# Editing a nanobody against LolD

Our target is the lipoprotein-releasing system ATP-binding protein LolD.

Target sequence: MNNENIIEIHKLKKSYDKGKIKALNGIDLEIKKGEFVSIIGPSGSGKSTLLNMLGALDTADEGTINVAGVDLTKSRDLSQFRSKEIGFVFQLHNLIPNLTVLENVQIPMLETHLSSEKREERAMELLKSVQLEDKVNQRPTKLSGGQRQRVAIARALVNHPSIVLADEPTGSLDSKTGDIILDLLKDLHKKENVTLVMVTHEPYVANLAERSITVKDGKIIEEKINT

Starting nanobody, numbered sequentially along the chain: QVQLQESGGGLVQPGGSLRLSCAASGRLSSNAIASWFRQAPGKEREFVAVAYANGAITFYADSVQGRFTVSRDDAKNTVYLQMNSLKPEDTAVYYCAIVEPLPGGDDLLYWGQGTQVTVSS

Predicted starting complex, target first:
Amino acid sequence: MNNENIIEIHKLKKSYDKGKIKALNGIDLEIKKGEFVSIIGPSGSGKSTLLNMLGALDTADEGTINVAGVDLTKSRDLSQFRSKEIGFVFQLHNLIPNLTVLENVQIPMLETHLSSEKREERAMELLKSVQLEDKVNQRPTKLSGGQRQRVAIARALVNHPSIVLADEPTGSLDSKTGDIILDLLKDLHKKENVTLVMVTHEPYVANLAERSITVKDGKIIEEKINT
Amino acid sequence: QVQLQESGGGLVQPGGSLRLSCAASGRLSSNAIASWFRQAPGKEREFVAVAYANGAITFYADSVQGRFTVSRDDAKNTVYLQMNSLKPEDTAVYYCAIVEPLPGGDDLLYWGQGTQVTVSS
């Protein structure tokens, strides 16, 4: 198979405030299937706007964006695209506290045709891989911040996504706990053979990726190969 | 503290529609998680729908997939549940739940008082 790119962005633009805020101002970017890429930049650089475009959480004003074989500028059913192809890891984990750990991981599978037994089986498999199989009946309020983020990572992977988008996944964690979460993301990226795109403002975090992309004033100003 | 007020419940015939509203007393952040639960008499409270990432990401229980739609209107600080093609099995008290995630992991969970939905056969 000769199609190695899972993300292709050409001349992407996004503005706010009647054009006064050019959040993205001509982005060209290609990411290969199975790559681990970080996007780094200062506050207001456009890094989070770019991640939102990749996840179909917002729409571009100009340019083209293809993700996992879907043209996001022309697709009519982006909700199905998000649920099938994208796993999201947010800085604030977004767990539902009145559901158990096991129930939280199952949420993205509820729109599939899987039986309840198959959903539990898959969710249990992922909770085992994030080392929380002993907490499956617990509520998120009984978990540490790092444990909650591990549940969110399991949830992100449950539908076998092609791409995981992580937005500052350790920004609310202390450095030691954050390092554990980053190692987990890196290990699961390899084990699940998923494309991982991670937004961060910290150079140390960005350097863990295979490739770092620096964004400033809505433009890519540098690409760096790490290790 | 945020208080939630549900409205829009009532009696409806099978196949009918209702829209539930959940009005919040304070501004909800874009990170807020909005969810709906329901509880039929003698049964445990069950998940119905959730919306997060400012409403861009939604999921639904099997029993309501394709019939119910959750949404939010930030200008009105209100979360909605549009219920179409209602069935007698949908009869329950419906509860709105809002989670405000906080840095440090001490999320705030708010519940509404519930609104009765009755689908007569």
């Amino acid at each position: 198979m000769n199609n190695e790119n899972i993300i292709e962005i050409h001349k992407l633009k996004k503005s706010y405030d009647k054009g006064k805020i050019k959040a993205l101002n001509g982005i060209d970017l290609e990411i290969k299937k199975g790559e681990f890429v970080s996007i780094i930049g200062p506050s207001g650089s456009g890094k989070s706007t770019l991640l939102n475009m990749l996840g179909a959480l917002d729409t571009a004003d100009e340019g083209t964006i293809n993700v996992a074989g879907v043209d996001l500028t022309k697709s009519r059913d982006l909700s199905q695209f998000r649920s099938k192809e994208i796993g999201f890891v947010f800085q604030l984990h977004n767990l539902i506290p009145n559901l158990t750990v096991l129930e939280n991981v199952q949420i993205p599978m509820l729109e599939t045709h899987l039986s309840s037994e198959k959903r539990e089986e898959r969710a249990m498999e992922l909770l085992k891989s994030v080392q929380l199989e002993d907490k499956v009946n617990q509520r998120p309020t009984k978990l540490s911040g790092g444990q909650r983020q591990r549940v969110a990572i399991a949830r992100a992977l449950v539908n076998h996504p092609s791409i995981v988008l992580a937005d500052e996944p350790t920004g609310s964690l202390d450095s030691k706990t954050g390092d554990i979460i980053l190692d987990l993301l890196k290990d699961l990226h390899k084990k699940e053979n998923v494309t991982l795109v991670m937004v961060t403002h910290e150079p140390y975090v960005a350097n863990l990726a295979e490739r770092s992309i620096t964004v400033k004033d809505g433009k890519i100003i540098e690409e760096k190969i790490n290790t | 503290q945020v208080q939630l007020q549900e409205s829009g419940g009532g009696l409806v015939q099978p196949g009918g529609s209702l829209r539930l509203s959940c009005a919040a007393s304070g501004r909800l952040s874009s990170n807020a998680i909005a969810s709906w639960f329901r509880q039929a008499p003698g049964k445990e409270r069950e998940f119905v729908a959730v919306a997060y990432a400012n409403g861009a990401i939604t999921f639904y229980a099997d029993s309501v997939q394709g019939r119910f739609t959750v949404s939010r209107d930030d200008a009105k600080n209100t979360v909605y549940l549009q219920m179409n093609s209602l069935k007698p099995e949908d009869t329950a008290v419906y509860y709105c739940a809002i989670v405000e995630p906080l840095p440090g992991g001490d999320d705030l969970l708010y519940w509404g008082q519930g609104t009765q939905v009755t689908v007569s056969s």

Every structure and effect we discuss comes from computational prediction, and none has been confirmed by experiment.

## CDR2 and the tip of CDR3

We begin with I57F, in the binder's CDR2. This mutant is predicted to bind about as strongly as the starting nanobody, our working design. The isoleucine rests against L57, F88 and F90 of the target, a hydrophobic cluster. Phenylalanine keeps those partners and also reaches target R82. The site seems to have room for a ring without rewarding it, so we keep isoleucine.

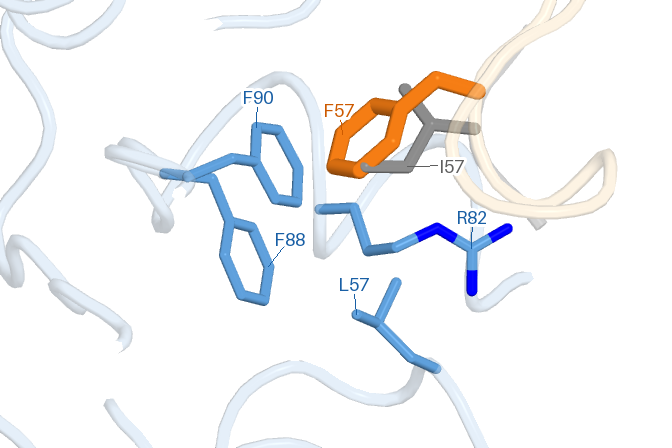
I57F beside target L57, R82, F88 and F90, with the old side chain in gray, the new one in orange and target residues in blue. In every panel, a dashed line is a polar contact in that particular model; the description keeps to bonds found in a majority of the models.

Next we modify CDR3 through P103F, and the predicted affinity falls sharply. The binder's proline only grazes target L92 and S172. With phenylalanine, the model cannot place the nanobody reliably, so we have no new contacts to interpret. Proline restricts the backbone, and it may be holding the loop in shape, or the ring may simply be too large here. P103 stays.

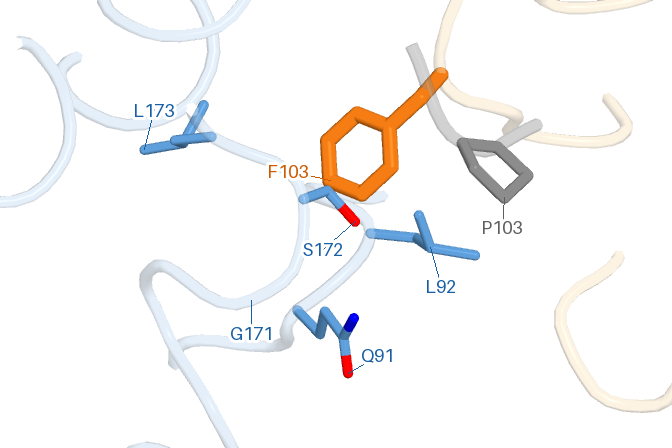
P103F, with the mutant laid onto the earlier design's pose, near target Q91, L92, G171, S172 and L173.

## CDR2 along the target's hydrophobic surface

For V50A, at the start of CDR2, the predicted change in binding is a decrease. The binder's valine sits against target I96, and alanine is left just brushing it. Elsewhere, binder F47 picks up I96 and binder N31 gains a backbone hydrogen bond to target N94. Those gains apparently cannot make up for the looser fit at position 50, and we set the edit aside.

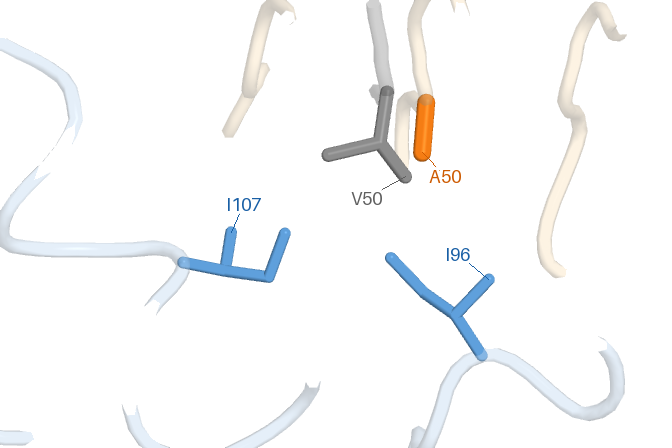
V50A near target I96 and I107.

Introduced into CDR2, A56W leaves the predicted affinity about where it was. The binder's alanine touches target L57 and makes a backbone hydrogen bond to target R82. Tryptophan preserves both, reaches target D58 and adds a hydrogen bond to the backbone of L57. Meanwhile, F37 in the binder's framework loses target L99. Gains and losses may cancel, and we stay with alanine.

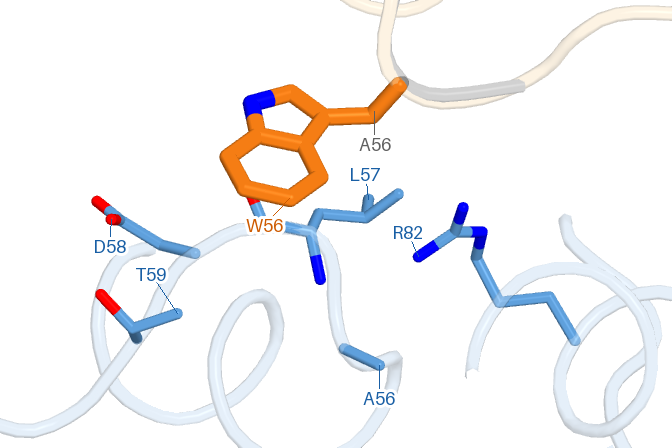
A56W beside target A56, L57, D58, T59 and R82.

With I57V, predicted binding comes out weaker than for the working design. Valine is just one carbon smaller than isoleucine, yet it keeps only target F88 and lets go of L57 and F90. Recall that phenylalanine reaches the whole cluster and is tolerated. Together, these mutants suggest that binder position 57 needs enough hydrophobic length to span the patch, so I57 remains.

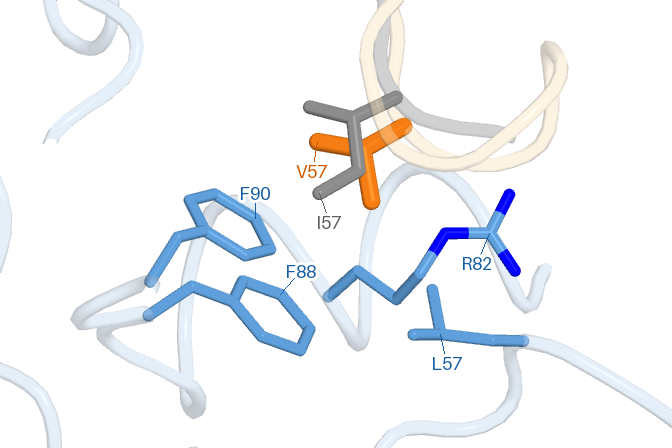
I57V among target L57, R82, F88 and F90.

Now we evaluate V50M. This mutant is expected to bind more weakly than the working design. Methionine keeps the valine's contact with target I96 and extends to target I107, but the salt bridge between binder D62 and target R119 disappears. Perhaps the longer side chain nudges the nanobody out of position. Since both alanine and methionine lose ground, the space seems to suit something of valine's size, and we keep it.

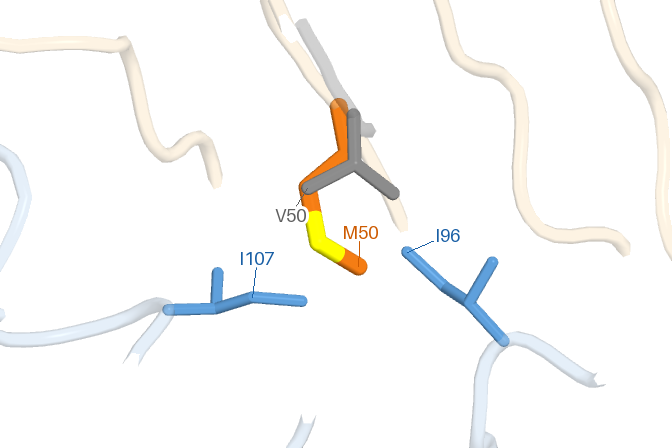
V50M near target I96 and I107.

Through Y52F we remove a hydroxyl from CDR2, and the predicted affinity holds roughly steady. Tyrosine leans on target F90, whereas phenylalanine settles against target N94 and I96. Binder D107 also gains a salt bridge to target R148. The hydroxyl therefore looks dispensable, and the ring seems able to change partners at little cost. With no clear gain, we retain tyrosine.

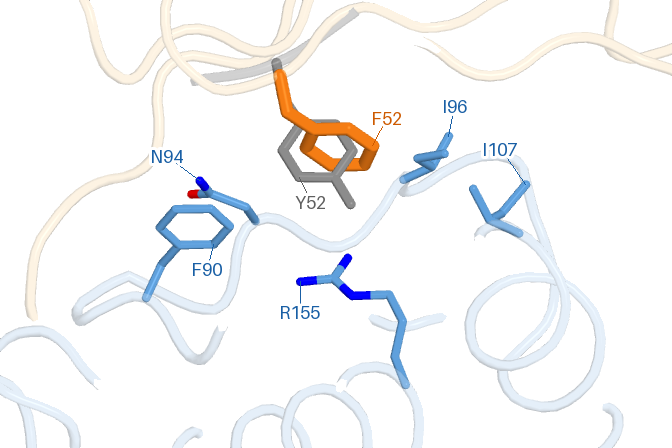
Y52F among target F90, N94, I96, I107 and R155.

For A56D, the computed effect on binding is a decrease. The backbone hydrogen bond from binder position 56 to target R82 survives, but the contact with target L57 is gone. Alanine and tryptophan both offer that leucine a nonpolar surface, while a carboxylate prefers water, which may explain the difference. The edit is dropped.

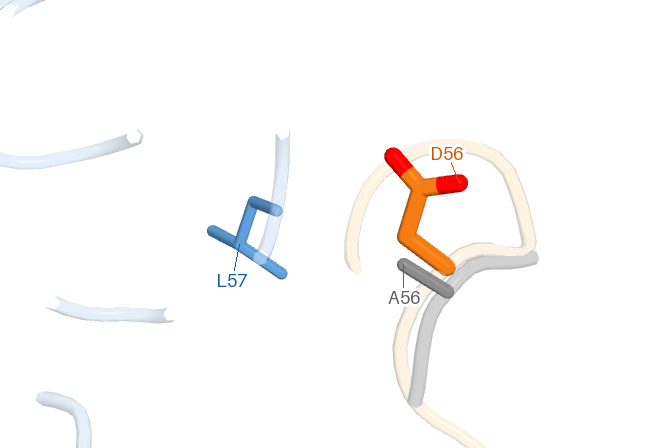
A56D next to target L57.

Placed in CDR2, Y52T gives a predicted affinity that is severely compromised. The tyrosine lies against target F90, but with threonine no trustworthy arrangement of the complex emerges, so we cannot say which contacts survive. Given that phenylalanine is tolerated, losing the broad aromatic ring is the likely problem. We keep Y52.

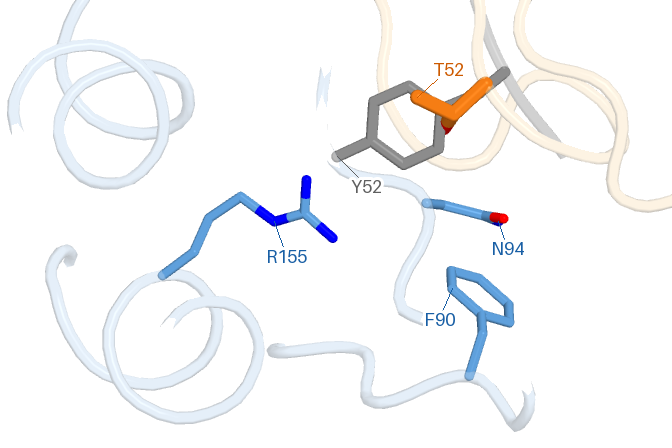
Y52T near target F90, N94 and R155.

## The loops around target L92 and N94

With I33F, in CDR1, predicted binding comes out far weaker than for the working design. The binder's isoleucine rests on target N94, and phenylalanine touches L95 and I96 as well. Notice that the side chain reaches more of the target and the design still does worse. The contacts alone do not explain this, though a rigid ring may crowd this stretch of target loop. I33 stays.

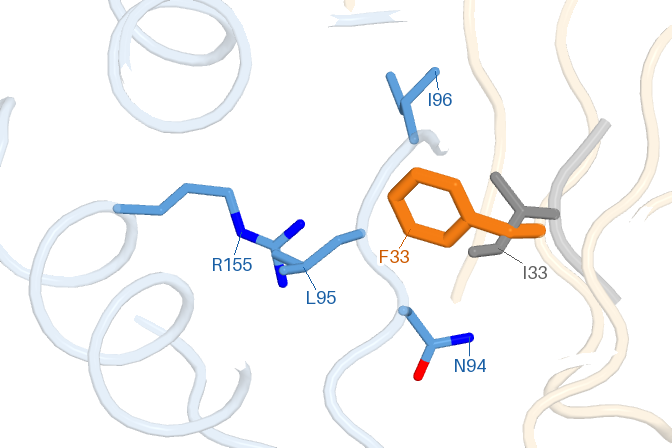
I33F beside target N94, L95, I96 and R155.

We then evaluate L102F, in CDR3. This mutant is predicted to bind about as well as the working design. The binder's leucine only skims target L92, and phenylalanine finds no consistent partner on the target. This side chain probably contributes little to the interface either way, so we leave it as leucine.

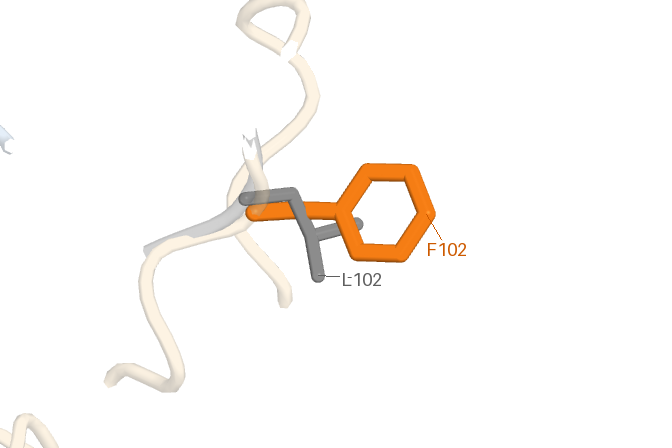
L102F, with no target residue close enough to be drawn.

We return to CDR2 through Y52V, and the predicted affinity drops steeply. Valine gives up the tyrosine's contact with target F90 and makes no lasting one of its own. Binder F37 also loses target L99. The salt bridge from binder D107 to target R148 appears again, without rescuing the mutant. Polar threonine and nonpolar valine both do badly while phenylalanine holds, which points to the ring's size and shape as what matters. Tyrosine remains.

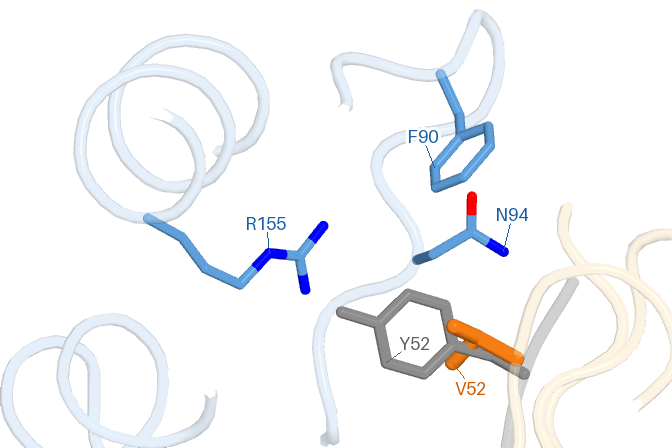
Y52V near target F90, N94 and R155.

## The base of CDR3, CDR1 and the end of CDR2

For L109D, near the end of CDR3, the predicted change in binding is an increase. The binder's leucine lies against target P97, whereas aspartate makes only light contact with P97 and N98. No new hydrogen bond or salt bridge shows up, so the contacts leave the gain unexplained. One possibility is that a small polar group suits this spot beside an asparagine better than a bulky leucine does. This mutant becomes the working design.

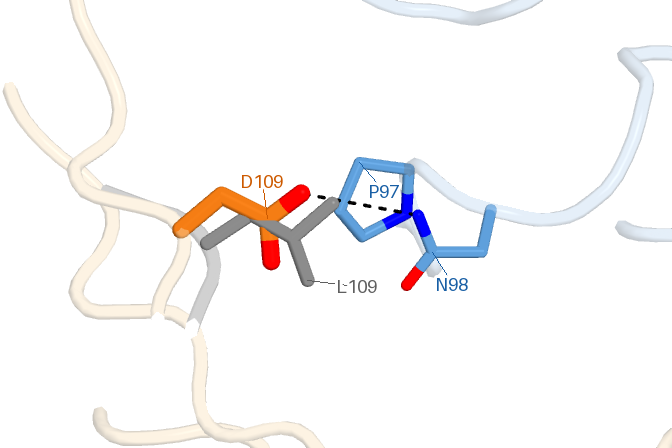
L109D beside target P97 and N98.

Introduced into CDR1 of that design, N31W lowers the predicted affinity. The binder's asparagine is only just in reach of target L92 and N94. Tryptophan sits firmly against L92 and gains a backbone hydrogen bond to N94. That looks attractive, and nothing in these contacts accounts for the loss, although accommodating so large a ring may strain the loop. We keep N31.

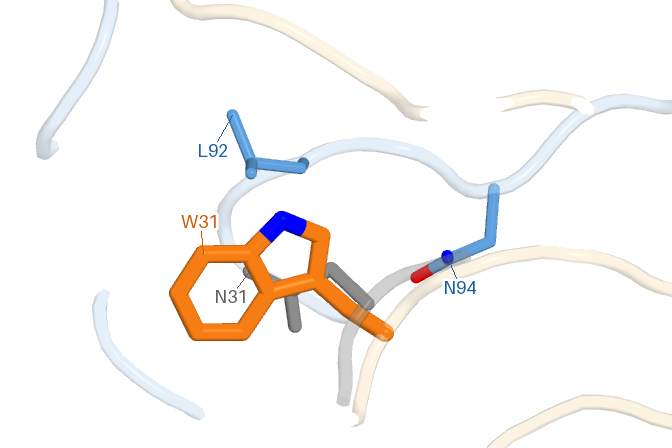
N31W near target L92 and N94.

With F59L, at the end of CDR2, predicted binding comes out much weaker than for the working design. The binder's phenylalanine covers target I107, P108 and E111, all in a helical stretch. Leucine keeps I107 and E111 but loses P108. Aromatic rings often stack favorably against proline, and leucine, though hydrophobic, has no such flat face to offer. That may be why the cost is so large, and F59 stays.

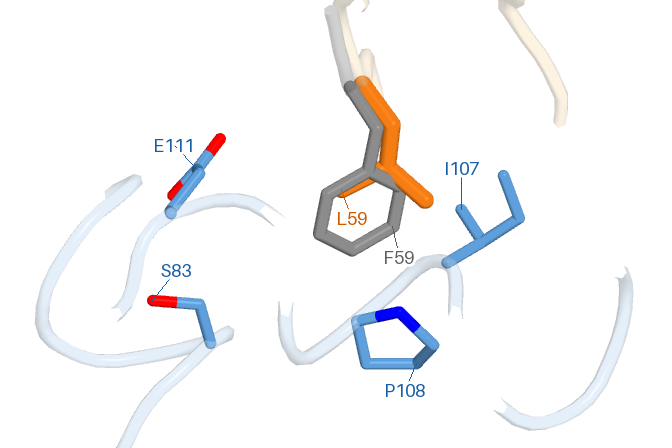
F59L among target S83, I107, P108 and E111.

Next we evaluate V99T, near the start of CDR3. This mutant is predicted to bind more strongly than the working design. Threonine has nearly the shape of valine, with a hydroxyl in place of a methyl, and both rest against target P97. The unchanged contact does not tell us why it helps. The hydroxyl might be more comfortable in a partly exposed spot, or might steady the loop. We carry V99T forward alongside L109D.

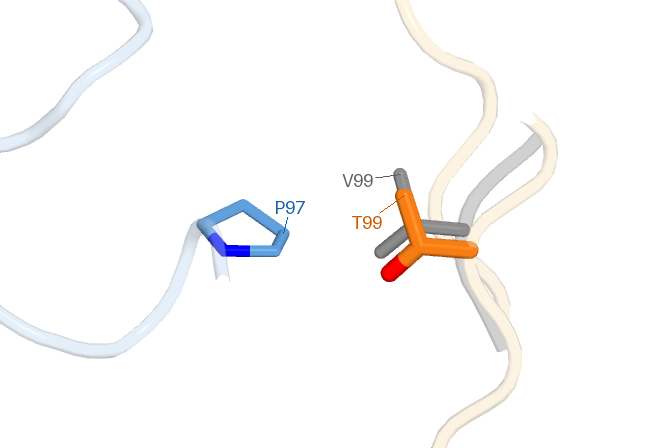
V99T against target P97.

Through F59W we enlarge the ring at the end of CDR2, and the predicted affinity falls. Tryptophan keeps target I107, P108 and E111 and adds target S83, while binder D109 gains a hydrogen bond to target N98. The extra contacts give no account of the decline. With leucine losing heavily and tryptophan losing less, we can infer that this site prefers an aromatic ring of about phenylalanine's size. We keep F59.

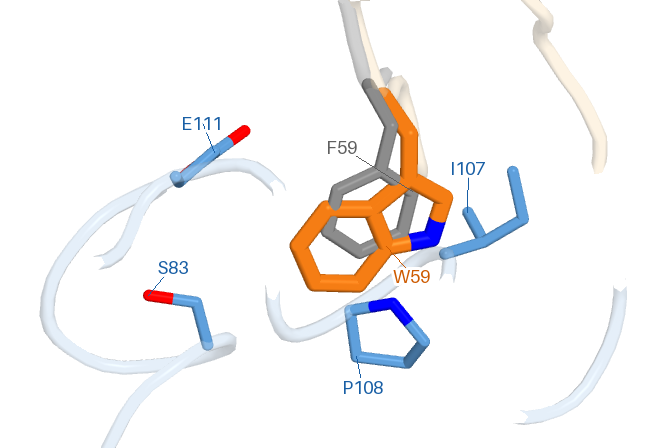
F59W among target S83, I107, P108 and E111.

## The whole interface

The best design overall carries L109D and V99T, and it is predicted to bind far more strongly than the starting nanobody, with a confidently modelled interface. Both edits put a more polar side chain next to target P97. In this final model, D109 and T99 both rest against that proline, and binder A53 joins Y52 and I57 on target F90.

Final sequence: QVQLQESGGGLVQPGGSLRLSCAASGRLSSNAIASWFRQAPGKEREFVAVAYANGAITFYADSVQGRFTVSRDDAKNTVYLQMNSLKPEDTAVYYCAITEPLPGGDDLDYWGQGTQVTVSS

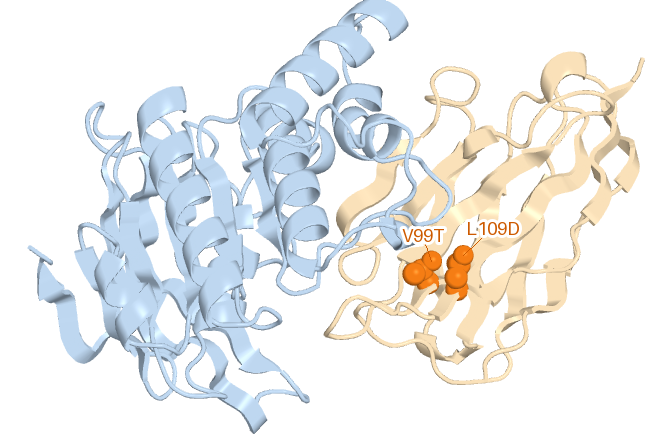
The whole final complex, with the target in pale blue, the binder in pale orange and the side chains that differ from the start as orange spheres.

## What LolD wants from a binder

The predictions favor a closely fitted hydrophobic surface on CDR2. Binder position 52 needs an aromatic ring, tyrosine or phenylalanine, near target F90 and N94. Position 59 does best with phenylalanine over target I107, P108 and E111. Position 57 needs the reach of isoleucine or phenylalanine to span target L57, F88 and F90. Valine suits position 50 against target I96, and position 56 accepts alanine or tryptophan beside target L57.

Around that core, the models favor keeping I33 against target N94 and P103 near target L92, with threonine at binder position 99 and aspartate at 109 beside target P97. The binder's framework takes part too, with F37, F47 and W111 lying along target N98, L99, I107 and L110, and D62 pairing with target R119. No mutant tests those framework residues directly.

The predictions argue against shrinking binder positions 50, 52, 57 and 59, against aspartate at 56, and against the larger side chains tried at 31, 33, 50, 59 and 103. Several of those larger residues touch more of LolD and still lower the predicted affinity. What the models favor is a side chain of the right size in the core, and more polar ones beside target P97.